# An antibody Fv against a Clostridium DUF3606 protein

The target, a DUF3606 domain-containing protein from Clostridium: MLGFKFKRKTGNKTYKAPLNYSIINLDEDDEINWWCKELSCTEEELIDAVNKVGNSTNRVKEYFGEN

The starting antibody Fv: VH: QVQLVQSGAEVKKPGSSVKVSCKASGGSLSSSRVSWVRQAPGQGLEWMGWILVRRSYPNYAQKFQGRVIITADESSNTAYMELNSLKSEDTAVYYCAKPDLDRFRNEDGLGQIPLDIWGQGTMVTVSS VL: DIVLTQTPLSLPVSLGDQASISCRSSQSLVDDGGNISLHWYLQKPGQSPKLLIYKASNRFSGVPDRFSGSGSGTDFTLKISRVEAEDLGVYFCSQSQGYIRVTFGAGTKLELK

Predicted complex (target, then binder):
Amino acid sequence: MLGFKFKRKTGNKTYKAPLNYSIINLDEDDEINWWCKELSCTEEELIDAVNKVGNSTNRVKEYFGEN
Amino acid sequence: QVQLVQSGAEVKKPGSSVKVSCKASGGSLSSSRVSWVRQAPGQGLEWMGWILVRRSYPNYAQKFQGRVIITADESSNTAYMELNSLKSEDTAVYYCAKPDLDRFRNEDGLGQIPLDIWGQGTMVTVSS
Amino acid sequence: DIVLTQTPLSLPVSLGDQASISCRSSQSLVDDGGNISLHWYLQKPGQSPKLLIYKASNRFSGVPDRFSGSGSGTDFTLKISRVEAEDLGVYFCSQSQGYIRVTFGAGTKLELK
Repeated sequence: MLGFKFKRKTGNKTYKAPLNYSIINLDEDDEINWWCKELSCTEEELIDAVNKVGNSTNRVKEYFGEN
Repeated sequence: QVQLVQSGAEVKKPGSSVKVSCKASGGSLSSSRVSWVRQAPGQGLEWMGWILVRRSYPNYAQKFQGRVIITADESSNTAYMELNSLKSEDTAVYYCAKPDLDRFRNEDGLGQIPLDIWGQGTMVTVSS
Repeated sequence: DIVLTQTPLSLPVSLGDQASISCRSSQSLVDDGGNISLHWYLQKPGQSPKLLIYKASNRFSGVPDRFSGSGSGTDFTLKISRVEAEDLGVYFCSQSQGYIRVTFGAGTKLELK
């Protein structure tokens, strides 16, 4: 169950996992939802982070302070 | 076979605003990014920004921040670019462009795909 | 912002010549997934830009095999093995690294001598 380690009330929906966990693909709705669940963020927060630091998963995690 | 059809040419006075429309046919804008790119006469291409249509999240080039507003209306399958406080330097052809996600929907790197679908361009002339 | 520097800005040729156009990026265009975000467009007079090469080396549908792209990191090249009349126009490189910004090179005008 992807995203289960998140403690937010995101519901029970399962989104298709990314093909590549090193990057975030904003062109796929399921991937946006999957990463929001995985990173415990809103889609606004995710899109803002990617627009500022790029699509690198590591850079986005650093942006959120999850180093 | 997605096609982008833009609104017609406009002549504007300095200080006014222009709003260019970009209507998609043969496919939905909802799952795509739409970019706006302009080209002044005899000049190169200048990216103005894009919008993630379904999420209504625009991203603007710093040069245009505060003057450009990019929006989309999913029900009419149309994207819009509004440029305010027009100056003569804003005289250009304005293009909308998007990736064809069905053509490039494969493994990695979807977010790195090119703009393969372009509108016909809209000439905006700013003169006194 | 990532700066793309194209050379030359003007490339006079005879039909049948080989042509080579360079695009240099101020930063690497290879993302953490190994994808290259460098693309090539041709704009003929009075037309919208048309995609030729995407992700540095992939020929877009319908593009003749006399066009080839190469490079990685910061240095990229577009080659035309034998220039034909329909190849004349302005060539742009473009990058879209990481959803931050899209930028274009200044363009290279391929024109007859």

The site combined helical residues, among them Asp29, Ile32, Glu43, Ile47 and Val50, with loops around Leu26 and Asn55. It offered nonpolar side chains among many acidic ones. CDR-H2 lay against the helices, while CDR-H1, CDR-H3 and the light chain reached the loops.

Antibody residues carry the prefix H: or L: and are numbered sequentially along each chain; target residues have no prefix. Each trial was compared with the incumbent, the best design up to that point. All structures and binding effects here are predictions and may be mistaken.

## The target loops and the surrounding CDRs

Trial 1 combined H:Pro58→Ala + H:Asp108→Pro + H:Leu110→Gly. The proline had grazed Asn51, the aspartate had brushed Leu19 and Asn20, and the leucine had packed on Asn25. The predicted effect was neutral, so the incumbent stayed. H:Ala58 and H:Pro108 made no lasting contact, and H:Gly110 only skimmed Ile23 and Asn25, suggesting that the original contacts contributed little.

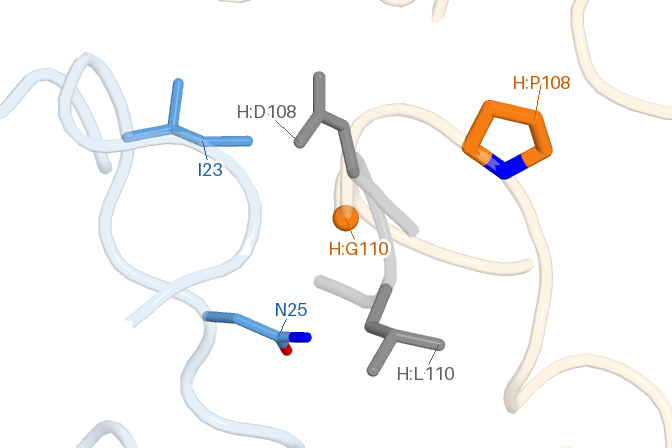
H:Leu110→Gly and H:Asp108→Pro near Ile23 and Asn25, with the old binder laid onto the new pose, old side chains gray, new ones orange and target residues blue. Each close-up shows one of several predicted models, with close polar atoms joined by dashes; the text goes by what most predictions agree on, which may be fewer bonds.

Trial 2 introduced H:Arg33→Tyr + H:Pro58→Leu + L:Tyr99→Thr. H:Arg33 had formed a salt bridge with Asp27, and H:Pro58 had grazed Asn51. L:Tyr99 had packed on Leu26, Asp27, Val50 and Asn55, with hydrogen bonds to Asn25, Asp27 and the Leu26 backbone. The variant was predicted to bind worse. It had no reliable pose; losing either the charge pair or the large ring could have been responsible.

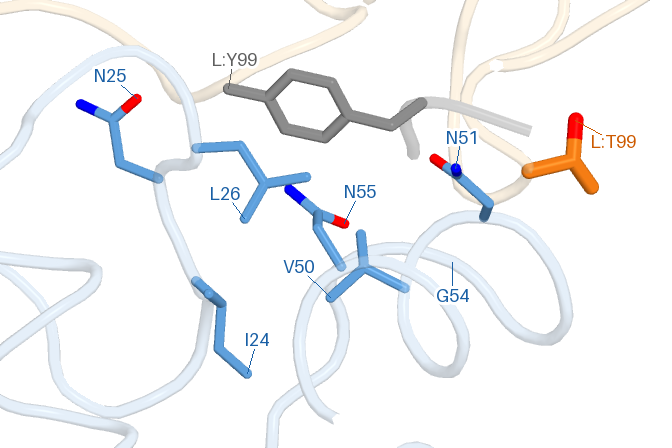
L:Tyr99→Thr laid onto the earlier pose, near Asn25, Leu26, Val50 and Asn55.

In trial 3 the mutations were H:Leu52→Gly + H:Tyr57→Arg + H:Gly111→Lys. The leucine had rested on Leu26 and Ile47, and the tyrosine on Glu44 and Ile47, also hydrogen-bonding to the Glu44 backbone. The glycine had no stable contact. Together they were predicted to diminish binding. The complex could not be modeled with confidence; stripping the leucine from a nonpolar patch was one plausible cause.

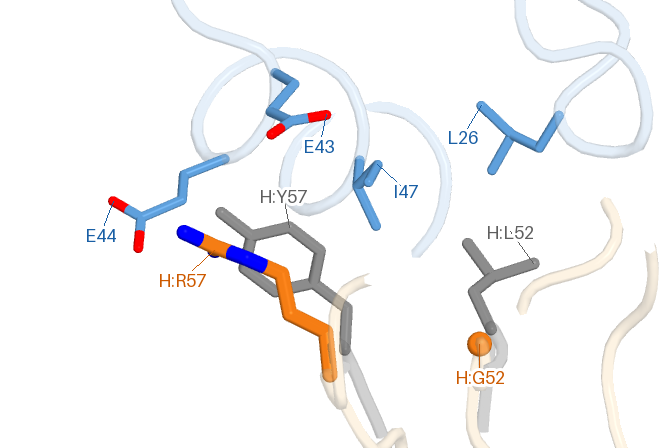
H:Tyr57→Arg and H:Leu52→Gly laid onto the earlier pose, beside Leu26, Glu44 and Ile47.

Trial 4 tested L:Ile100→Lys alone, at a residue that had packed on Val53 and Gly54. Predicted binding was about the same, and the incumbent remained. Lysine kept that packing, probably through its hydrocarbon stem, but brought its charge near the like-charged Arg59. Elsewhere, H:Arg33 gained packing on Asp27.

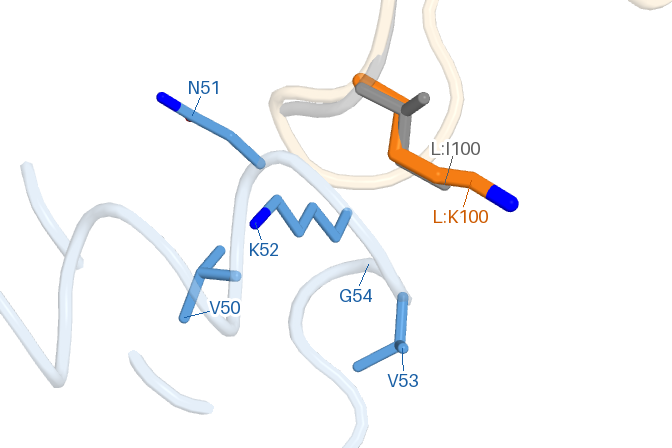
L:Ile100→Lys beside Val53 and Gly54.

Trial 5 made H:Arg33→Gln + H:Leu110→Lys + H:Gln112→Tyr. These positions had supplied the Asp27 salt bridge, packing on Asn25 and a faint contact with Asn55, respectively. The predicted effect was negative, and no dependable pose emerged. Neutral glutamine cannot form a salt bridge, which may have mattered, although the CDR-H3 mutations could also have contributed.

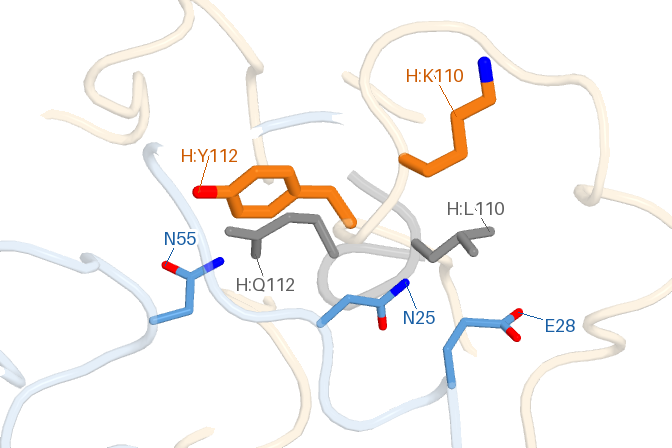
H:Leu110→Lys and H:Gln112→Tyr laid onto the earlier pose, near Asn25, Glu28 and Asn55.

Trial 6 joined H:Arg33→Ile + H:Arg55→Tyr + L:Gly33→Asp. H:Arg33 had paired with Asp27, while H:Arg55 had paired with Asp29 and Glu43 and packed on Ile32 and Ile47. L:Gly33 had lightly touched Asn20, Ser22 and Ile23. This design was predicted to bind more weakly, and its placement was uncertain. It shared the loss of H:Arg33 with trials 2 and 5, pointing toward that residue without isolating it.

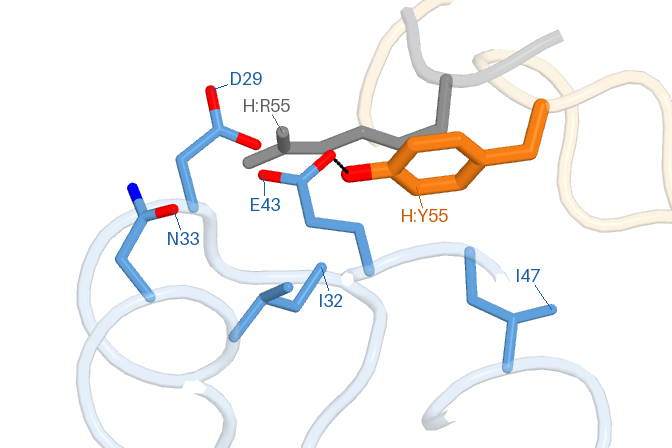
H:Arg55→Tyr among Asp29, Ile32, Glu43 and Ile47.

Trial 7 changed only L:Tyr99→Lys, replacing the ring that had lain against Leu26 and Val50 and bonded to Asn25 and Asp27. The mutation was predicted to diminish binding. With no trustworthy pose, the reason could only be inferred: a flexible, charged chain probably filled this partly nonpolar spot poorly, despite the nearby Asp27.

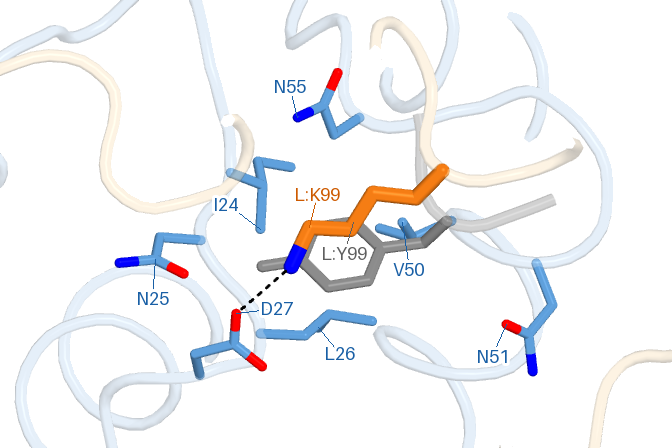
L:Tyr99→Lys near Asn25, Leu26, Asp27 and Val50.

## CDR-H2 and the target helices

Trial 8 made H:Asn59→His, where asparagine had packed on Asn51. The variant was predicted to bind better and became the incumbent. Histidine packed on the same residue. Its ring may have offered a broader surface, but the contacts did not explain the gain.

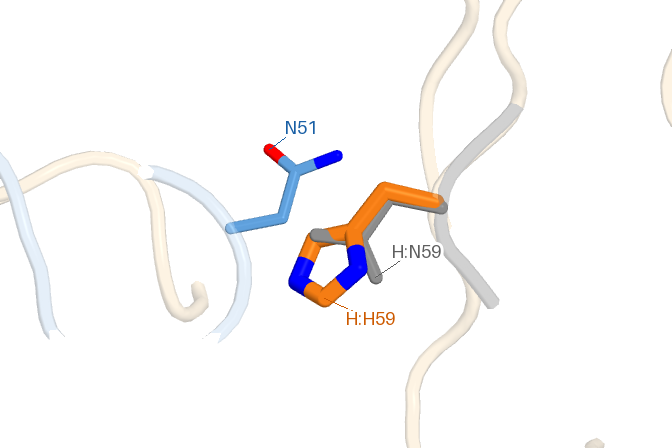
H:Asn59→His beside Asn51.

Trial 9 took H:Arg55→Tyr by itself. The arginine had formed salt bridges with Asp29 and Glu43 and packed on Ile32, Glu43 and Ile47. The design was predicted to bind far more tightly and took over as incumbent. Tyrosine lost the salt bridges but kept the packing; H:Tyr57 gained a hydrogen bond to Asp48, and L:Tyr99 gained packing on Asn25. An aromatic ring probably suited the isoleucines better, while exposed salt bridges often yield little because water competes for the charges. The loss in trial 6 therefore likely came from its other mutations.

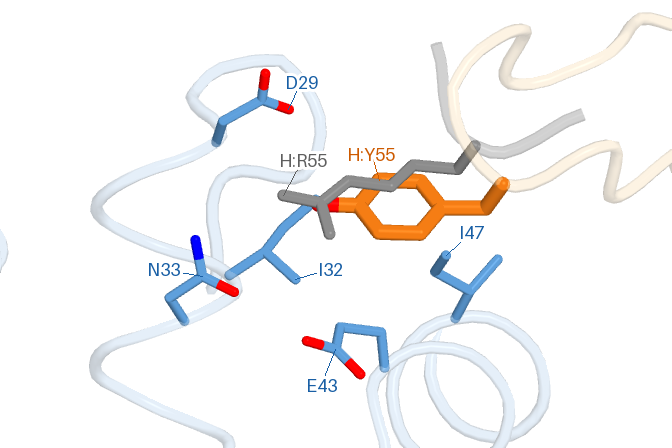
H:Arg55→Tyr with Asp29, Ile32, Glu43 and Ile47.

## The Asn55 loop, Asp48 and CDR-H3

Trial 10 combined H:Glu107→Asp + L:Asp32→Glu + L:Gly98→Ser. H:Glu107 had no persistent contact, L:Asp32 had hydrogen-bonded to Ser56, and L:Gly98 had bonded backbone to backbone with Asn55. The predicted effect was negative. H:Asp107 stayed off the target and L:Glu32 kept the Ser56 bond. L:Ser98 packed on Gly54 and bonded to Asn55, but the backbone pairing disappeared, as did a bond from L:Asp31 to Asn55. Even a small side chain may have disturbed this close approach.

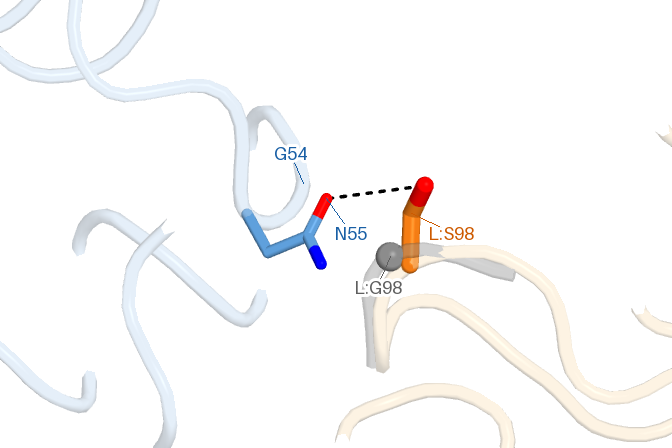
L:Gly98→Ser beside Gly54 and Asn55.

Trial 11 brought H:Tyr57→Arg + H:Asp108→Gln + H:Leu110→Gly. The tyrosine had packed on Glu44, Ile47 and Asp48 and hydrogen-bonded to Asp48; the other residues had merely brushed Leu19 and Asn25, respectively. The set was predicted to boost binding, and all three were carried forward. H:Arg57 retained packing on Glu44 and Ile47 and formed a salt bridge with Asp48. H:Gln108 made no stable contact, and H:Gly110 grazed Ile23 and Asn25. The new charge pair was a plausible cause, though removing an aspartate near an acidic target might also have helped.

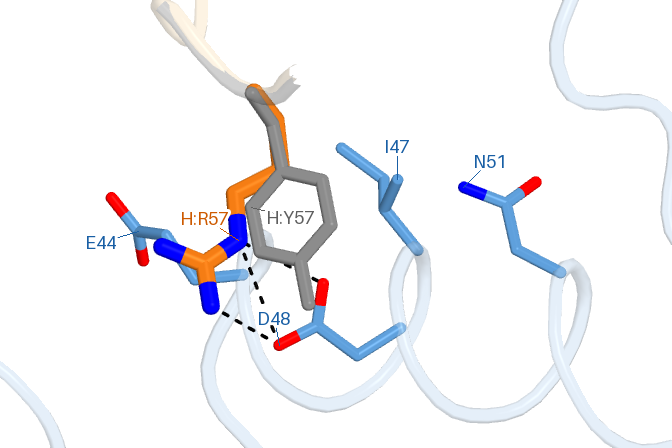
H:Tyr57→Arg near Glu44, Ile47 and Asp48.

Trial 12 applied H:Gly110→Val + L:Asn35→Tyr + L:Gly98→Gln. H:Gly110 had skimmed Ile23 and Asn25, L:Asn35 had skimmed Ile23, and L:Gly98 had paired with the Asn55 backbone. The variant was predicted to bind much worse, and no convincing pose was found. Every mutation added bulk, but position 110 had accommodated leucine earlier, making the light-chain changes likelier causes.

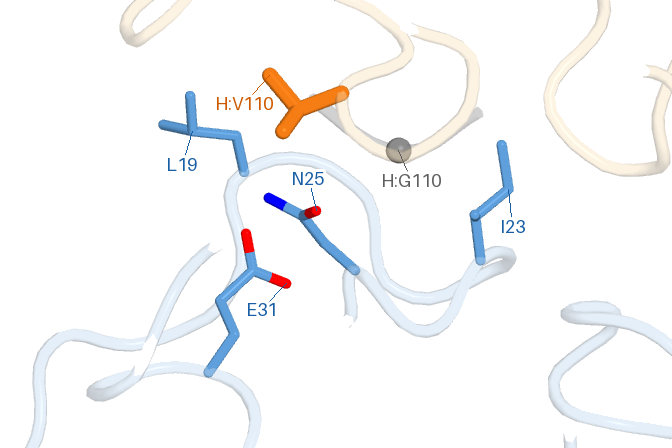
H:Gly110→Val near Leu19, Ile23, Asn25 and Glu31.

Trial 13 comprised H:Ser31→Tyr + H:Gly111→Ile + L:Gly98→Tyr. The serine had no regular partner, H:Gly111 had grazed Ile23, and L:Gly98 had held the Asn55 backbone. The predicted effect was strongly negative, and the pose was unresolved. Either glycine might have been needed for close fit or loop shape, since glycine allows backbone angles that other residues resist.

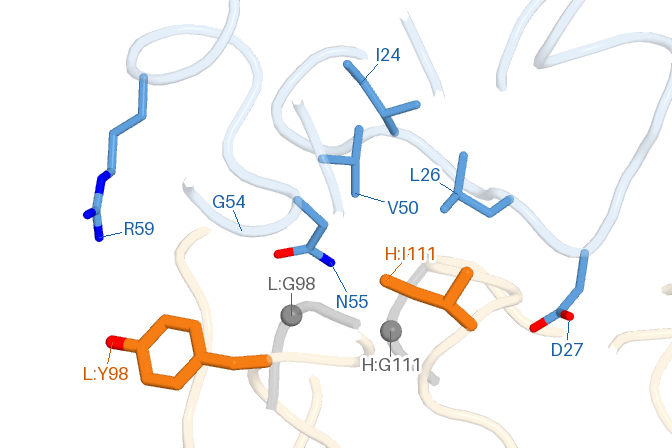
L:Gly98→Tyr and H:Gly111→Ile laid onto the earlier pose, near Leu26, Asp27, Gly54 and Asn55.

## CDR-H2 around Ile47

Trial 14 restored starting residues with H:Tyr55→Arg + H:Arg57→Tyr + H:His59→Asn. In the incumbent, H:Tyr55 had packed on Ile32, Glu43 and Ile47 and hydrogen-bonded to Asp29. H:Arg57 had lain on Glu44 and Ile47 and paired with Asp48, and H:His59 had packed on Asn51. The reversal was predicted to diminish binding greatly. H:Arg55 regained its salt bridges, H:Tyr57 packed on Ile47 and hydrogen-bonded to Asp48, and H:Asn59 still met Asn51, but L:Gly98 lost its backbone bond. Where the ring and the charge sat apparently mattered more than how many salt bridges formed.

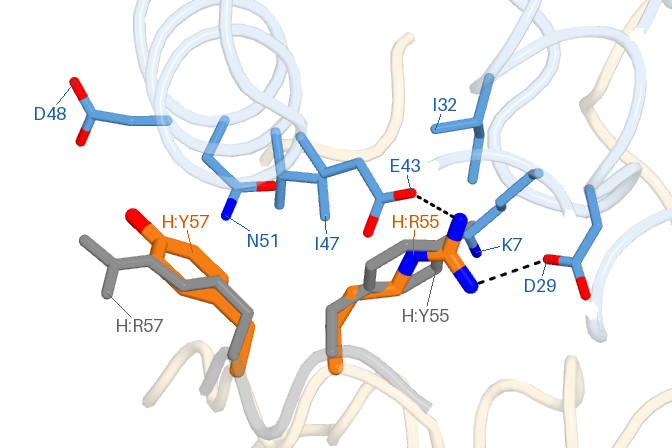
H:Tyr55→Arg and H:Arg57→Tyr near Asp29, Ile32, Glu43, Ile47 and Asp48.

Trial 15 made H:Leu52→Met + H:Arg57→Trp + L:Ile100→Lys. The leucine had packed on Leu26 and Ile47, the arginine had covered Glu44 and Ile47 while pairing with Asp48, and the isoleucine had met Val53 and Gly54. This design was predicted to bind far more weakly and could not be placed reliably. Because L:Lys100 had been neutral in trial 4, suspicion fell on CDR-H2, through the lost charge pair or a poorer fit around Ile47.

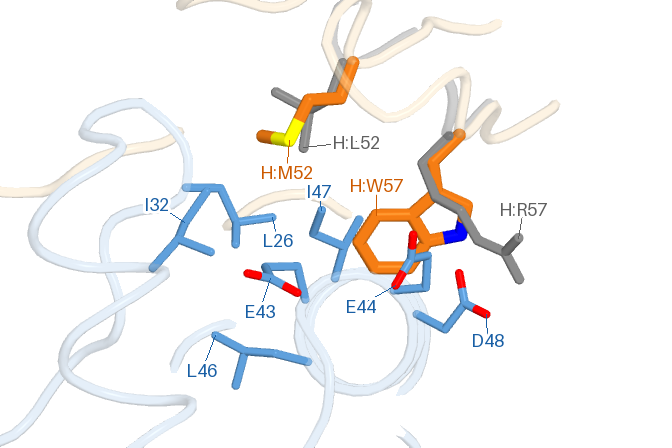
H:Arg57→Trp and H:Leu52→Met laid onto the earlier pose, near Leu26, Glu44, Ile47 and Asp48.

## CDR-L3 against Leu26 and Val50

Trial 16 introduced L:Gly98→Asp + L:Tyr99→His + L:Ile100→Ser. This stretch had supplied the Asn55 backbone bond, the ring's packing and hydrogen bonds around Leu26 and Val50, and packing on Val53 and Gly54. It was predicted to bind much worse after the change, with no credible pose. The more polar loop probably lost nonpolar contact while crowding the glycine's position.

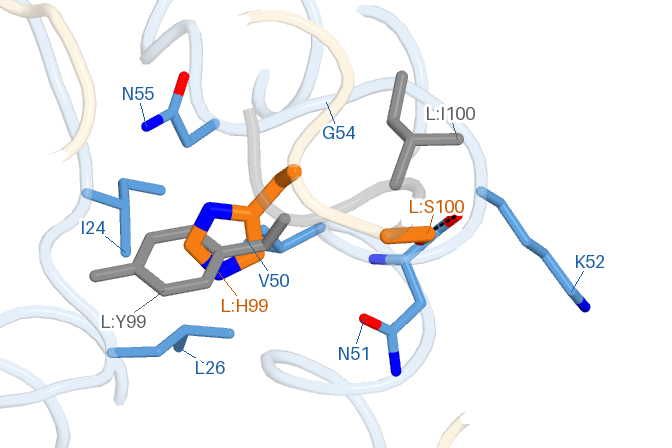
L:Tyr99→His and L:Ile100→Ser near Leu26, Val50, Gly54 and Asn55.

Trial 17 combined H:Gln112→Met + L:Tyr99→Phe + L:Arg101→Ser. The glutamine and arginine had no lasting contacts, whereas the tyrosine had packed on Leu26, Asp27, Val50 and Asn55 and bonded to Asn25, Asp27 and the Leu26 backbone. The predicted effect was positive, and the variant became the incumbent. L:Phe99 lost those hydrogen bonds but packed on Asn25, Leu26, Asp27 and Val50, and its backbone bonded to Asn51. H:Met112 brushed Asp27, L:Ser101 stayed clear, and the H:Ile113 backbone gained a bond to Asp27. The ring seemed to matter more than its hydroxyl, although no single mutation could be credited.

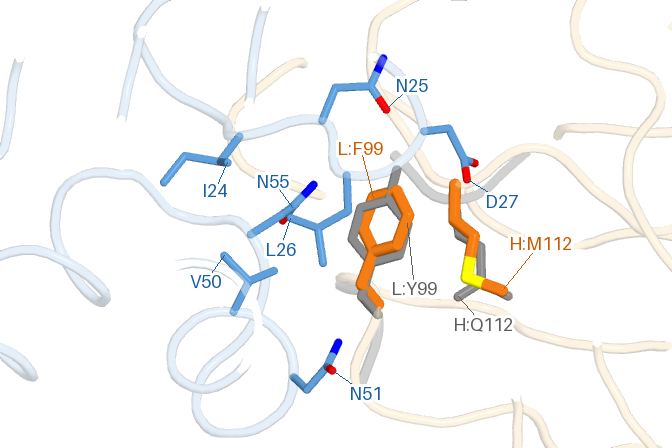
L:Tyr99→Phe and H:Gln112→Met near Asn25, Leu26, Asp27, Val50 and Asn51.

## The whole interface

The best design came from trial 17: VH: QVQLVQSGAEVKKPGSSVKVSCKASGGSLSSSRVSWVRQAPGQGLEWMGWILVRYSRPHYAQKFQGRVIITADESSNTAYMELNSLKSEDTAVYYCAKPDLDRFRNEQGGGMIPLDIWGQGTMVTVSS VL: DIVLTQTPLSLPVSLGDQASISCRSSQSLVDDGGNISLHWYLQKPGQSPKLLIYKASNRFSGVPDRFSGSGSGTDFTLKISRVEAEDLGVYFCSQSQGFISVTFGAGTKLELK

It carried H:Arg55→Tyr + H:Tyr57→Arg + H:Asn59→His + H:Asp108→Gln + H:Leu110→Gly + H:Gln112→Met + L:Tyr99→Phe + L:Arg101→Ser. It was predicted to bind far better than the starting Fv, with a confidently modeled interface.

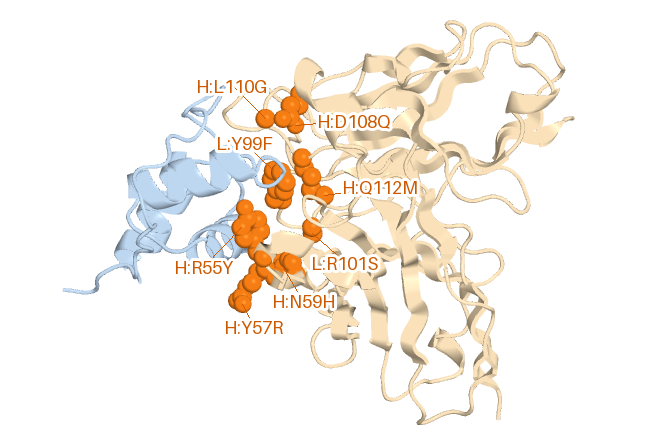
The final complex, with the target pale blue, the binder pale orange and side chains that differ from the start as orange spheres.

The predictions favored large aromatic rings on this acidic target's nonpolar patches: tyrosine at H:55 against Ile32 and Ile47, and phenylalanine or tyrosine at L:99 against Leu26 and Val50. Histidine at H:59 improved on asparagine beside Asn51. The best design also kept H:Leu52 on Leu26 and Ile47, and placed positive charge selectively, with H:Arg33 at Asp27, H:Arg54 at Asp29 and H:Arg57 at Asp48. Of those arginines, H:Arg54 was never varied, and the others changed only in combinations.

The predictions argued against lysine at L:99 and arginine at H:55, despite the neighboring acids. Every design that replaced H:Arg33, H:Leu52 or L:Gly98 also fared worse, though always alongside other mutations, while L:100 and H:110 were more tolerant. Overall, the models favored rings on the nonpolar patches, arginines at selected carboxylates, and a glycine that let CDR-L3 meet the Asn55 backbone.